# An antibody Fv against a Marinagarivorans glutaredoxin family protein

The binder covered a surface made of neighbouring strands, two loops and a flanking helix that carried both charged and nonpolar side chains. The target was a glutaredoxin family protein from Marinagarivorans, possibly a single domain of it. All structures and changes in binding described here came from prediction, not from measurement.

Target sequence: MIHQWRLYGTLGCHLCKQAQAIIENLRQSFDIQLELFDIACDAQTVAKFGERIPVLENKSNQQMLDWPFDLERLSDWLDPPQVPENKNNVEI

Starting Fv: VH: EVQLVESGGGLVQPGGSLRLSCAASGFTNSWQVITWVRQAPGKGLEWIGYIYLGTGITYYASWAKSRSTISRDTSKNTVYLQMGSLRAEDMAVYYCARKGWWFVSNSDAWGQGTTVTVSS VL: AIRMTQSPSSFSASTGDRVTITCQASESDEYDLSWYQQKPGKAPKLLIYYANNLYSGVPSRFSGSGSGTDFTLTISSLQPEDFATYYCAQLSDDDDPELVFGGGTKVEIK

Binder residues carry H: or L: for the heavy or light chain and are numbered sequentially along each, not by an antibody scheme. Target residues have no prefix. Each variant was built on and compared with the reference, the best design up to that point.

## The heavy-chain rim and the strand face

The first variant combined H:threonine 55 to leucine, L:tyrosine 31 to asparagine and L:leucine 91 to phenylalanine, and was predicted to underperform the reference. H:Thr55 in CDR-H2 had hydrogen-bonded to the Ala40 backbone, which a leucine side chain cannot do. L:Tyr31 had rested against Ala21, and L:Leu91 against Leu11. The variant could not be placed reliably, so its new contacts were unknown.

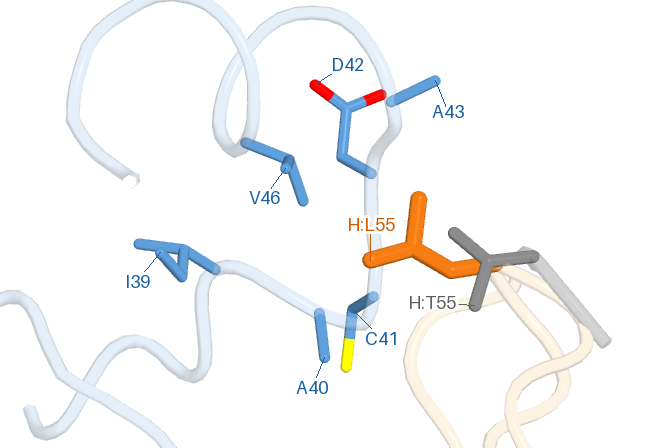
H:threonine 55 to leucine, overlaid on the earlier pose near Ala40, Cys41 and Asp42, with the old side chain gray, the new one orange and target residues blue. Only one of the repeated predictions is pictured each time, with dashes for its possible hydrogen bonds; the description keeps to bonds found in a majority of the models.

With H:methionine replacing tryptophan 101, H:tryptophan 102 to tyrosine and L:glutamate 30 to tyrosine, predicted affinity increased greatly. Both smaller CDR-H3 residues touched less of the target: H:Met101 kept Leu36, and H:Tyr102 kept Leu36, Phe37 and Asp38. In CDR-L1, where the glutamate had made no lasting contact, L:Tyr30 lay along His14, Lys17, Gln18 and Ala21. L:Asp32 also gained a salt bridge with Lys17. Less crowding at the strands and better coverage of the helix may both have helped. This became the reference.

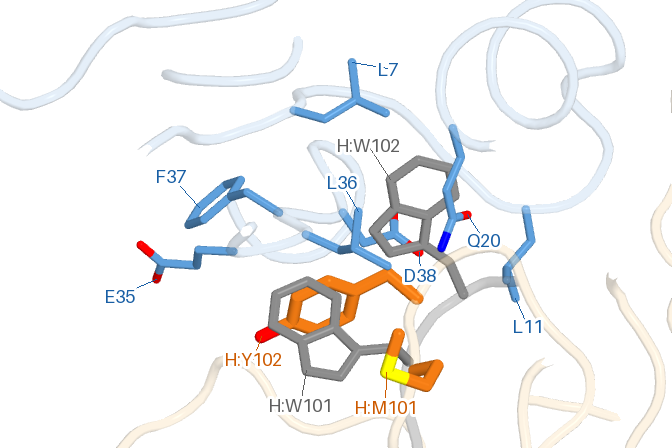
H:tryptophan 101 to methionine and H:tryptophan 102 to tyrosine, with Leu36, Phe37 and Asp38.

The combination of H:isoleucine 57 to valine, H:tyrosine 102 to serine and L:proline 97 to lysine brought a steep predicted decline. H:Val57 no longer reached Ala40, and H:Ser102 left the Leu36 strand to hydrogen-bond with Gln20. L:Lys97 stayed against Leu11 and Gly12, as the proline had. Serine was probably too small to cover the strand, though its effect was not isolated.

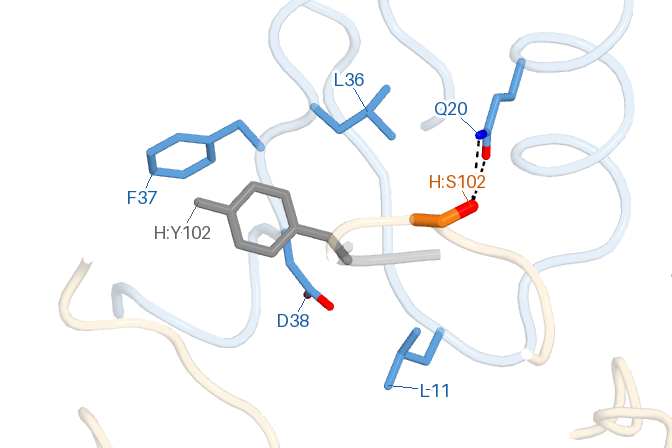
H:tyrosine 102 to serine, with Gln20, Leu36, Phe37 and Asp38.

The variant pairing H:tyrosine 102 to leucine with L:tyrosine 50 to phenylalanine was expected to bind the target less well. H:Leu102 retained only Leu36, although H:Met101 picked up Phe37 and a backbone hydrogen bond with Asp38. In CDR-L2, L:Phe50 touched Gln20 and Glu24 just as tyrosine had, while L:Tyr31 lost its hydrogen bond to Asn25. Both substitutions removed a hydroxyl near polar target residues, a possible cost.

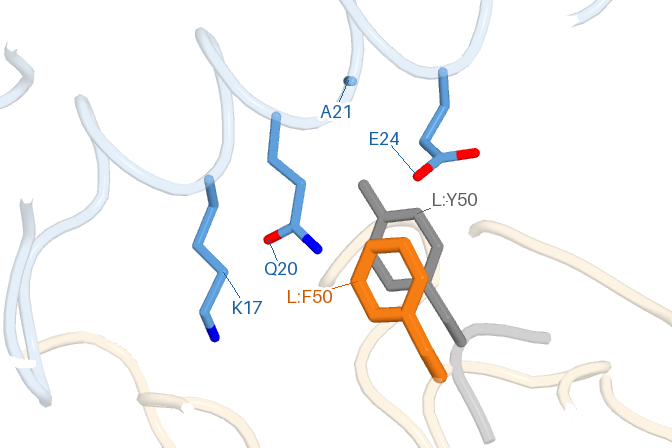
L:tyrosine 50 to phenylalanine, with Gln20 and Glu24.

## The Cys41 edge and the Lys17 helix

H:glycine 54 to tyrosine, H:phenylalanine 103 to glutamate and L:aspartate 32 to tyrosine together gave a predicted loss of affinity. H:Phe103 had covered a largely nonpolar patch of Leu7, Gly9, Thr10, Cys16 and Leu36. In a shifted pose, glutamate kept only Leu36 and bonded to the Asp38 backbone; a charge was probably ill suited to that patch. L:Tyr32 exchanged the Lys17 salt bridge for a hydrogen bond to Gln20, and H:Tyr54, like the glycine, merely grazed Cys41.

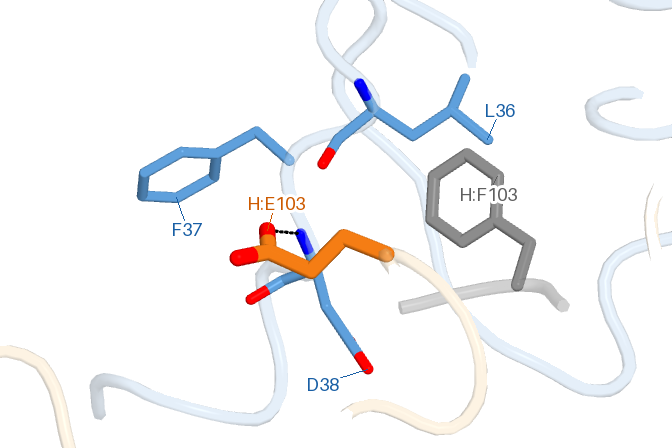
H:phenylalanine 103 to glutamate, with Leu36, Phe37 and Asp38 and the old binder overlaid on the new pose.

A variant carrying H:glycine 54 to tyrosine, H:asparagine 106 to glycine and L:aspartate 32 to tyrosine fell far short of the reference in the prediction. The pose moved, H:Tyr54 met Ala43, and H:Phe103 lost Leu7. L:Tyr32 again traded Lys17 for Gln20, suggesting that the neutral contact was a poor replacement for a charge pair. Position 106 had no stable contact either way, but glycine may have loosened CDR-H3.

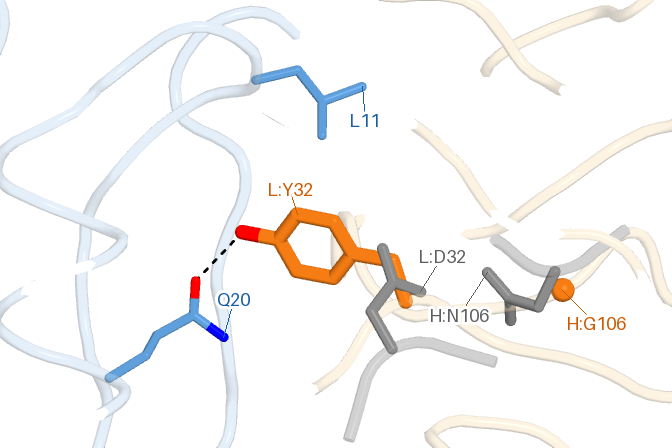
L:aspartate 32 to tyrosine and H:asparagine 106 to glycine, with Leu11 and Gln20 and the old binder overlaid on the new pose.

Modelled affinity decreased with L:tyrosine 30 to glutamine, L:tyrosine 31 to tryptophan and L:tyrosine 50 to threonine. All three tyrosines had lain along the helix. L:Gln30 and L:Thr50 did not hold on to it, and L:Trp31 touched Lys17 and Gln20 in place of Ala21, Glu24 and Asn25. One larger ring apparently could not replace three spread along the surface.

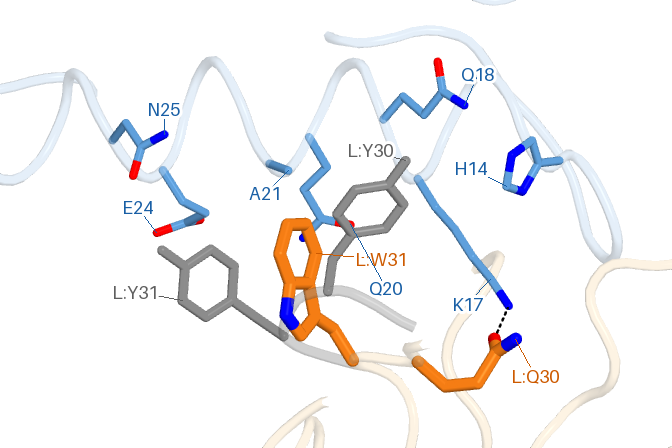
L:tyrosine 31 to tryptophan and L:tyrosine 30 to glutamine, with the helix from His14 to Asn25.

For H:glycine 54 to tyrosine with L:asparagine 53 to valine, the prediction was a large decline. H:Tyr54 found no lasting partner, and position 53 in CDR-L2 stayed clear of the target before and after. The contacts did not explain this result.

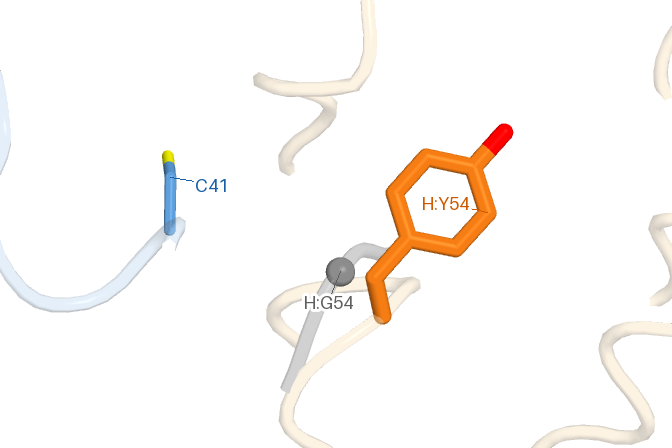
H:glycine 54 to tyrosine, with Cys41.

## The two target loops

The variant with H:tyrosine 52 to phenylalanine, L:tyrosine 30 to arginine and L:aspartate 93 to proline was predicted to bind much more weakly. H:Tyr52 in CDR-H2 had hydrogen-bonded to Asp38 while touching Leu11, Ala40 and Cys41. Lacking the hydroxyl, phenylalanine kept only Leu11 as the pose shifted. L:Arg30 retained just His14, perhaps repelled by nearby Lys17, and L:Pro93 gave up the aspartate's hydrogen bond to His14. Any of these losses could have mattered.

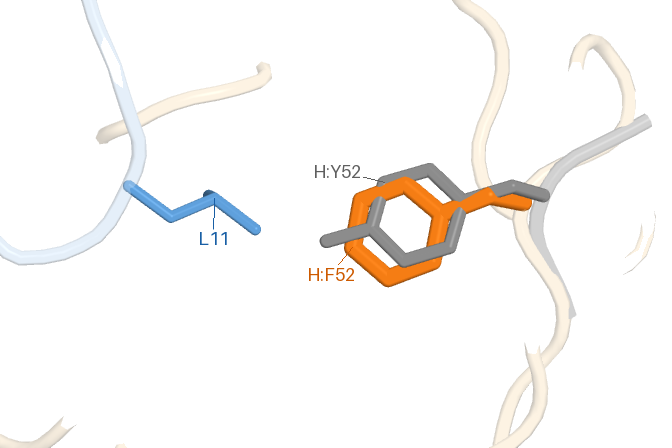
H:tyrosine 52 to phenylalanine, with Leu11 and the old binder overlaid on the new pose.

H:valine 33 to glycine, H:threonine 55 to glutamate and L:aspartate 95 to glutamate yielded a computed affinity loss. H:Glu55 kept Cys41 but lost Asp42 and the bond to the Ala40 backbone, plausibly because its charge was unwelcome beside Asp42. Positions 33 and 95 lost their faint contacts with Cys41 and Gly12. The binder shifted, taking H:Trp31 off Phe37 and Cys41, and H:Tyr52 off Leu11.

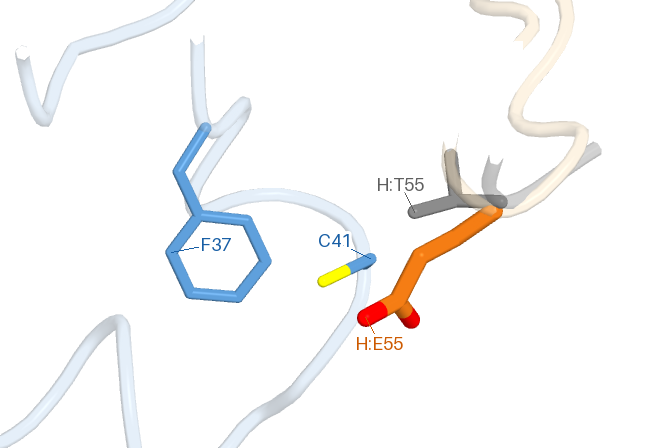
H:threonine 55 to glutamate, with Phe37 and Cys41 and the old binder overlaid on the new pose.

Combining H:glycine 54 to tyrosine, H:isoleucine 57 to threonine and L:asparagine 52 to aspartate gave a design predicted to outperform the reference. H:Tyr54 settled against Ala43 and Val46, H:Thr57 released Ala40, and light-chain position 52 remained out of contact. In the altered pose H:Thr55 let go of its loop, but H:Lys99 formed a salt bridge with Asp38, H:Tyr59 bonded to the Leu11 backbone, and H:Met101 to the Asp38 backbone. H:Tyr54 had appeared in three weaker variants, so any benefit seemed to depend on its companions and the pose. This became the reference.

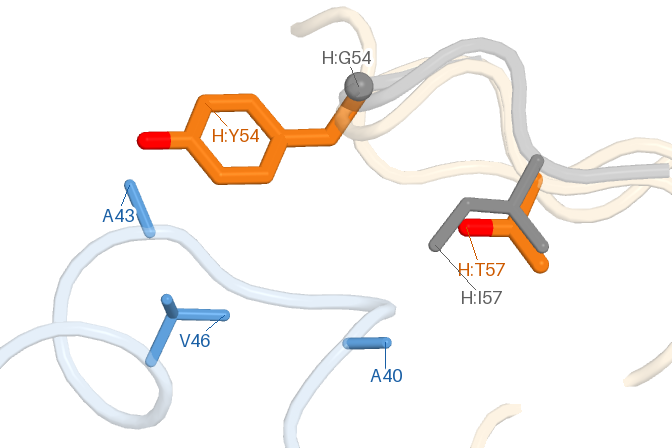
H:glycine 54 to tyrosine and H:isoleucine 57 to threonine, with Ala40, Ala43 and Val46 and the old binder overlaid on the new pose.

With H:glutamine 32 to proline and L:aspartate 95 to glycine, predicted affinity increased. Position 32 in CDR-H1 had no stable target contact before or after, and position 95 in CDR-L3 went from brushing Gly12 and His14 to brushing Gly12 alone. H:Tyr52 gained a bond to the Leu11 backbone and H:Tyr59 reached Gly12, while L:Asp94 lost a salt bridge with Lys17. The effect was probably indirect, since proline and glycine both alter the shapes a loop can adopt. Both substitutions were carried forward.

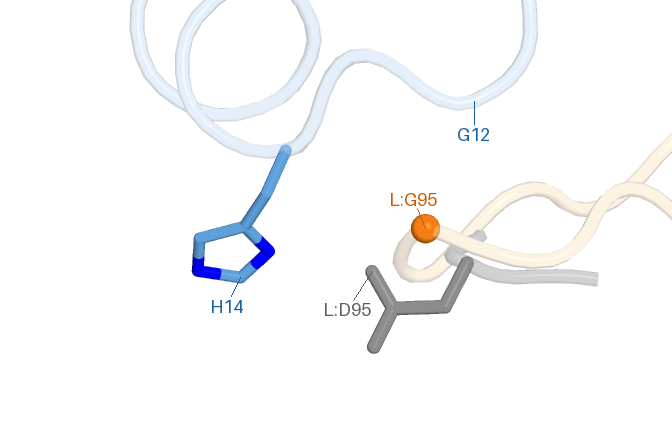
L:aspartate 95 to glycine, with Gly12 and His14.

## The polar contacts around Leu11, Asp38 and Glu24

The set of H:tyrosine 59 to methionine, L:tyrosine 50 to phenylalanine and L:glycine 95 to tyrosine showed a sharp predicted decline. H:Met59 lost Leu11 and Gly12, including the backbone hydrogen bond. L:Phe50 could not keep the tyrosine's bonds to Gln20 and Glu24, and lay against Lys17, Gln20 and Ala21 in a displaced pose. L:Tyr95 found no partner. The two missing hydroxyls may have helped to hold the earlier orientation.

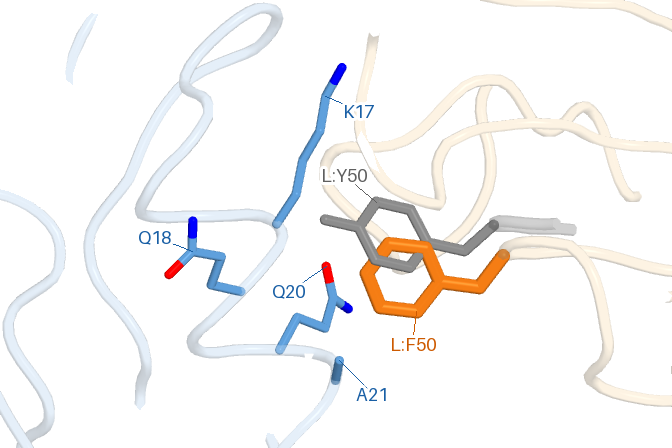
L:tyrosine 50 to phenylalanine, with Lys17, Gln20 and Ala21 and the old binder overlaid on the new pose.

H:tyrosine 52 to glutamate with L:tyrosine 50 to arginine was expected to bind far less well. H:Tyr52 had bonded to Thr10, Asp38 and the Leu11 backbone, and L:Tyr50 to Gln20 and Glu24. No dependable pose emerged, but the glutamate would presumably have set one negative charge beside another at Asp38.

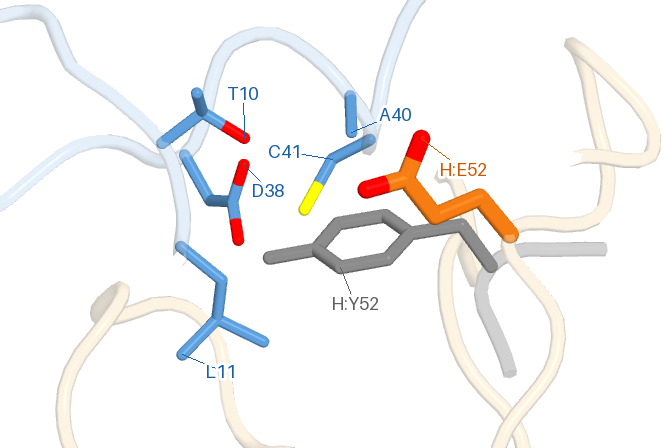
H:tyrosine 52 to glutamate, with Thr10, Leu11, Asp38, Ala40 and Cys41.

H:tyrosine 52 to leucine and H:tyrosine 102 to phenylalanine led to a large predicted affinity loss. The new contacts were uncertain because the complex could not be modelled with confidence. Neither side chain could have reproduced the tyrosine hydrogen bonds, from position 52 to Thr10 and Asp38 or from position 102 to Glu35.

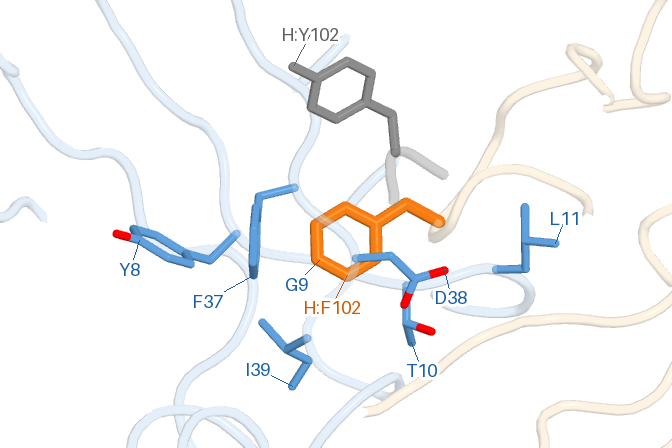
H:tyrosine 102 to phenylalanine, overlaid on the earlier pose near Leu11, Phe37 and Asp38.

The variant with H:tyrosine 52 to asparagine and H:lysine 99 to tyrosine was predicted to underperform the reference by a wide margin. Its placement was also unresolved. Asparagine can hydrogen-bond but lacks tyrosine's reach and flat surface, and replacing H:Lys99 in CDR-H3 removed the salt bridge partner of Asp38. Two anchors on the same target residue were therefore probably lost together.

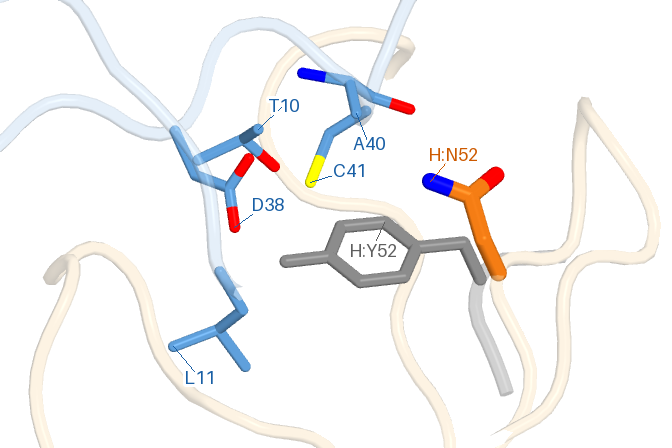
H:tyrosine 52 to asparagine, overlaid on the earlier pose near Thr10, Leu11 and Asp38.

## The whole interface

The best design was the variant that added H:Pro32 and L:Gly95. It also carried H:Tyr54, H:Thr57, H:Met101, H:Tyr102, L:Tyr30 and L:Asp52. It was predicted to bind far better than the starting Fv, with a confidently modelled interface.

Final Fv: VH: EVQLVESGGGLVQPGGSLRLSCAASGFTNSWPVITWVRQAPGKGLEWIGYIYLYTGTTYYASWAKSRSTISRDTSKNTVYLQMGSLRAEDMAVYYCARKGMYFVSNSDAWGQGTTVTVSS VL: AIRMTQSPSSFSASTGDRVTITCQASESDYYDLSWYQQKPGKAPKLLIYYADNLYSGVPSRFSGSGSGTDFTLTISSLQPEDFATYYCAQLSDDGDPELVFGGGTKVEIK

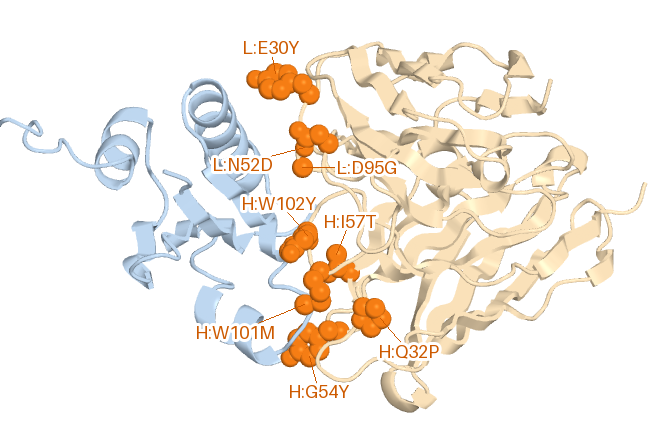
The final complex, with the target pale blue, the binder pale orange and side chains that differ from the start as orange spheres.

## What the target surface wants

The predictions favored an interface centred on Leu11 and the strand from Glu35 to Asp38. H:Tyr52 bridged the two with its ring and hydroxyl, and every variant replacing it fared far worse, although each had other substitutions too. H:Lys99 supplied a positive charge for Asp38, while H:Tyr50, H:Tyr59 and L:Pro97 surrounded Leu11.

Along the strands, the favored arrangement was a flexible nonpolar H:Met101, a hydrogen-bonding aromatic H:Tyr102 and a hydrophobic H:Phe103. At the edges, L:Tyr31 and L:Tyr50 met the helix around Ala21 and Glu24, and L:Asp93 sat by Gly12 and Lys17. H:Tyr54 covered Ala43 and Val46, but was favored in only one combination. L:Tyr30 arrived with a large predicted gain, yet was not among the final contacts.

The predictions disfavored variants that stripped hydroxyls from the interface tyrosines, shrank H:Tyr102, replaced L:Asp32 with tyrosine, or put glutamate at H:Tyr52, H:Thr55 or H:Phe103. Because substitutions always came in groups, these preferences were inferences from combinations.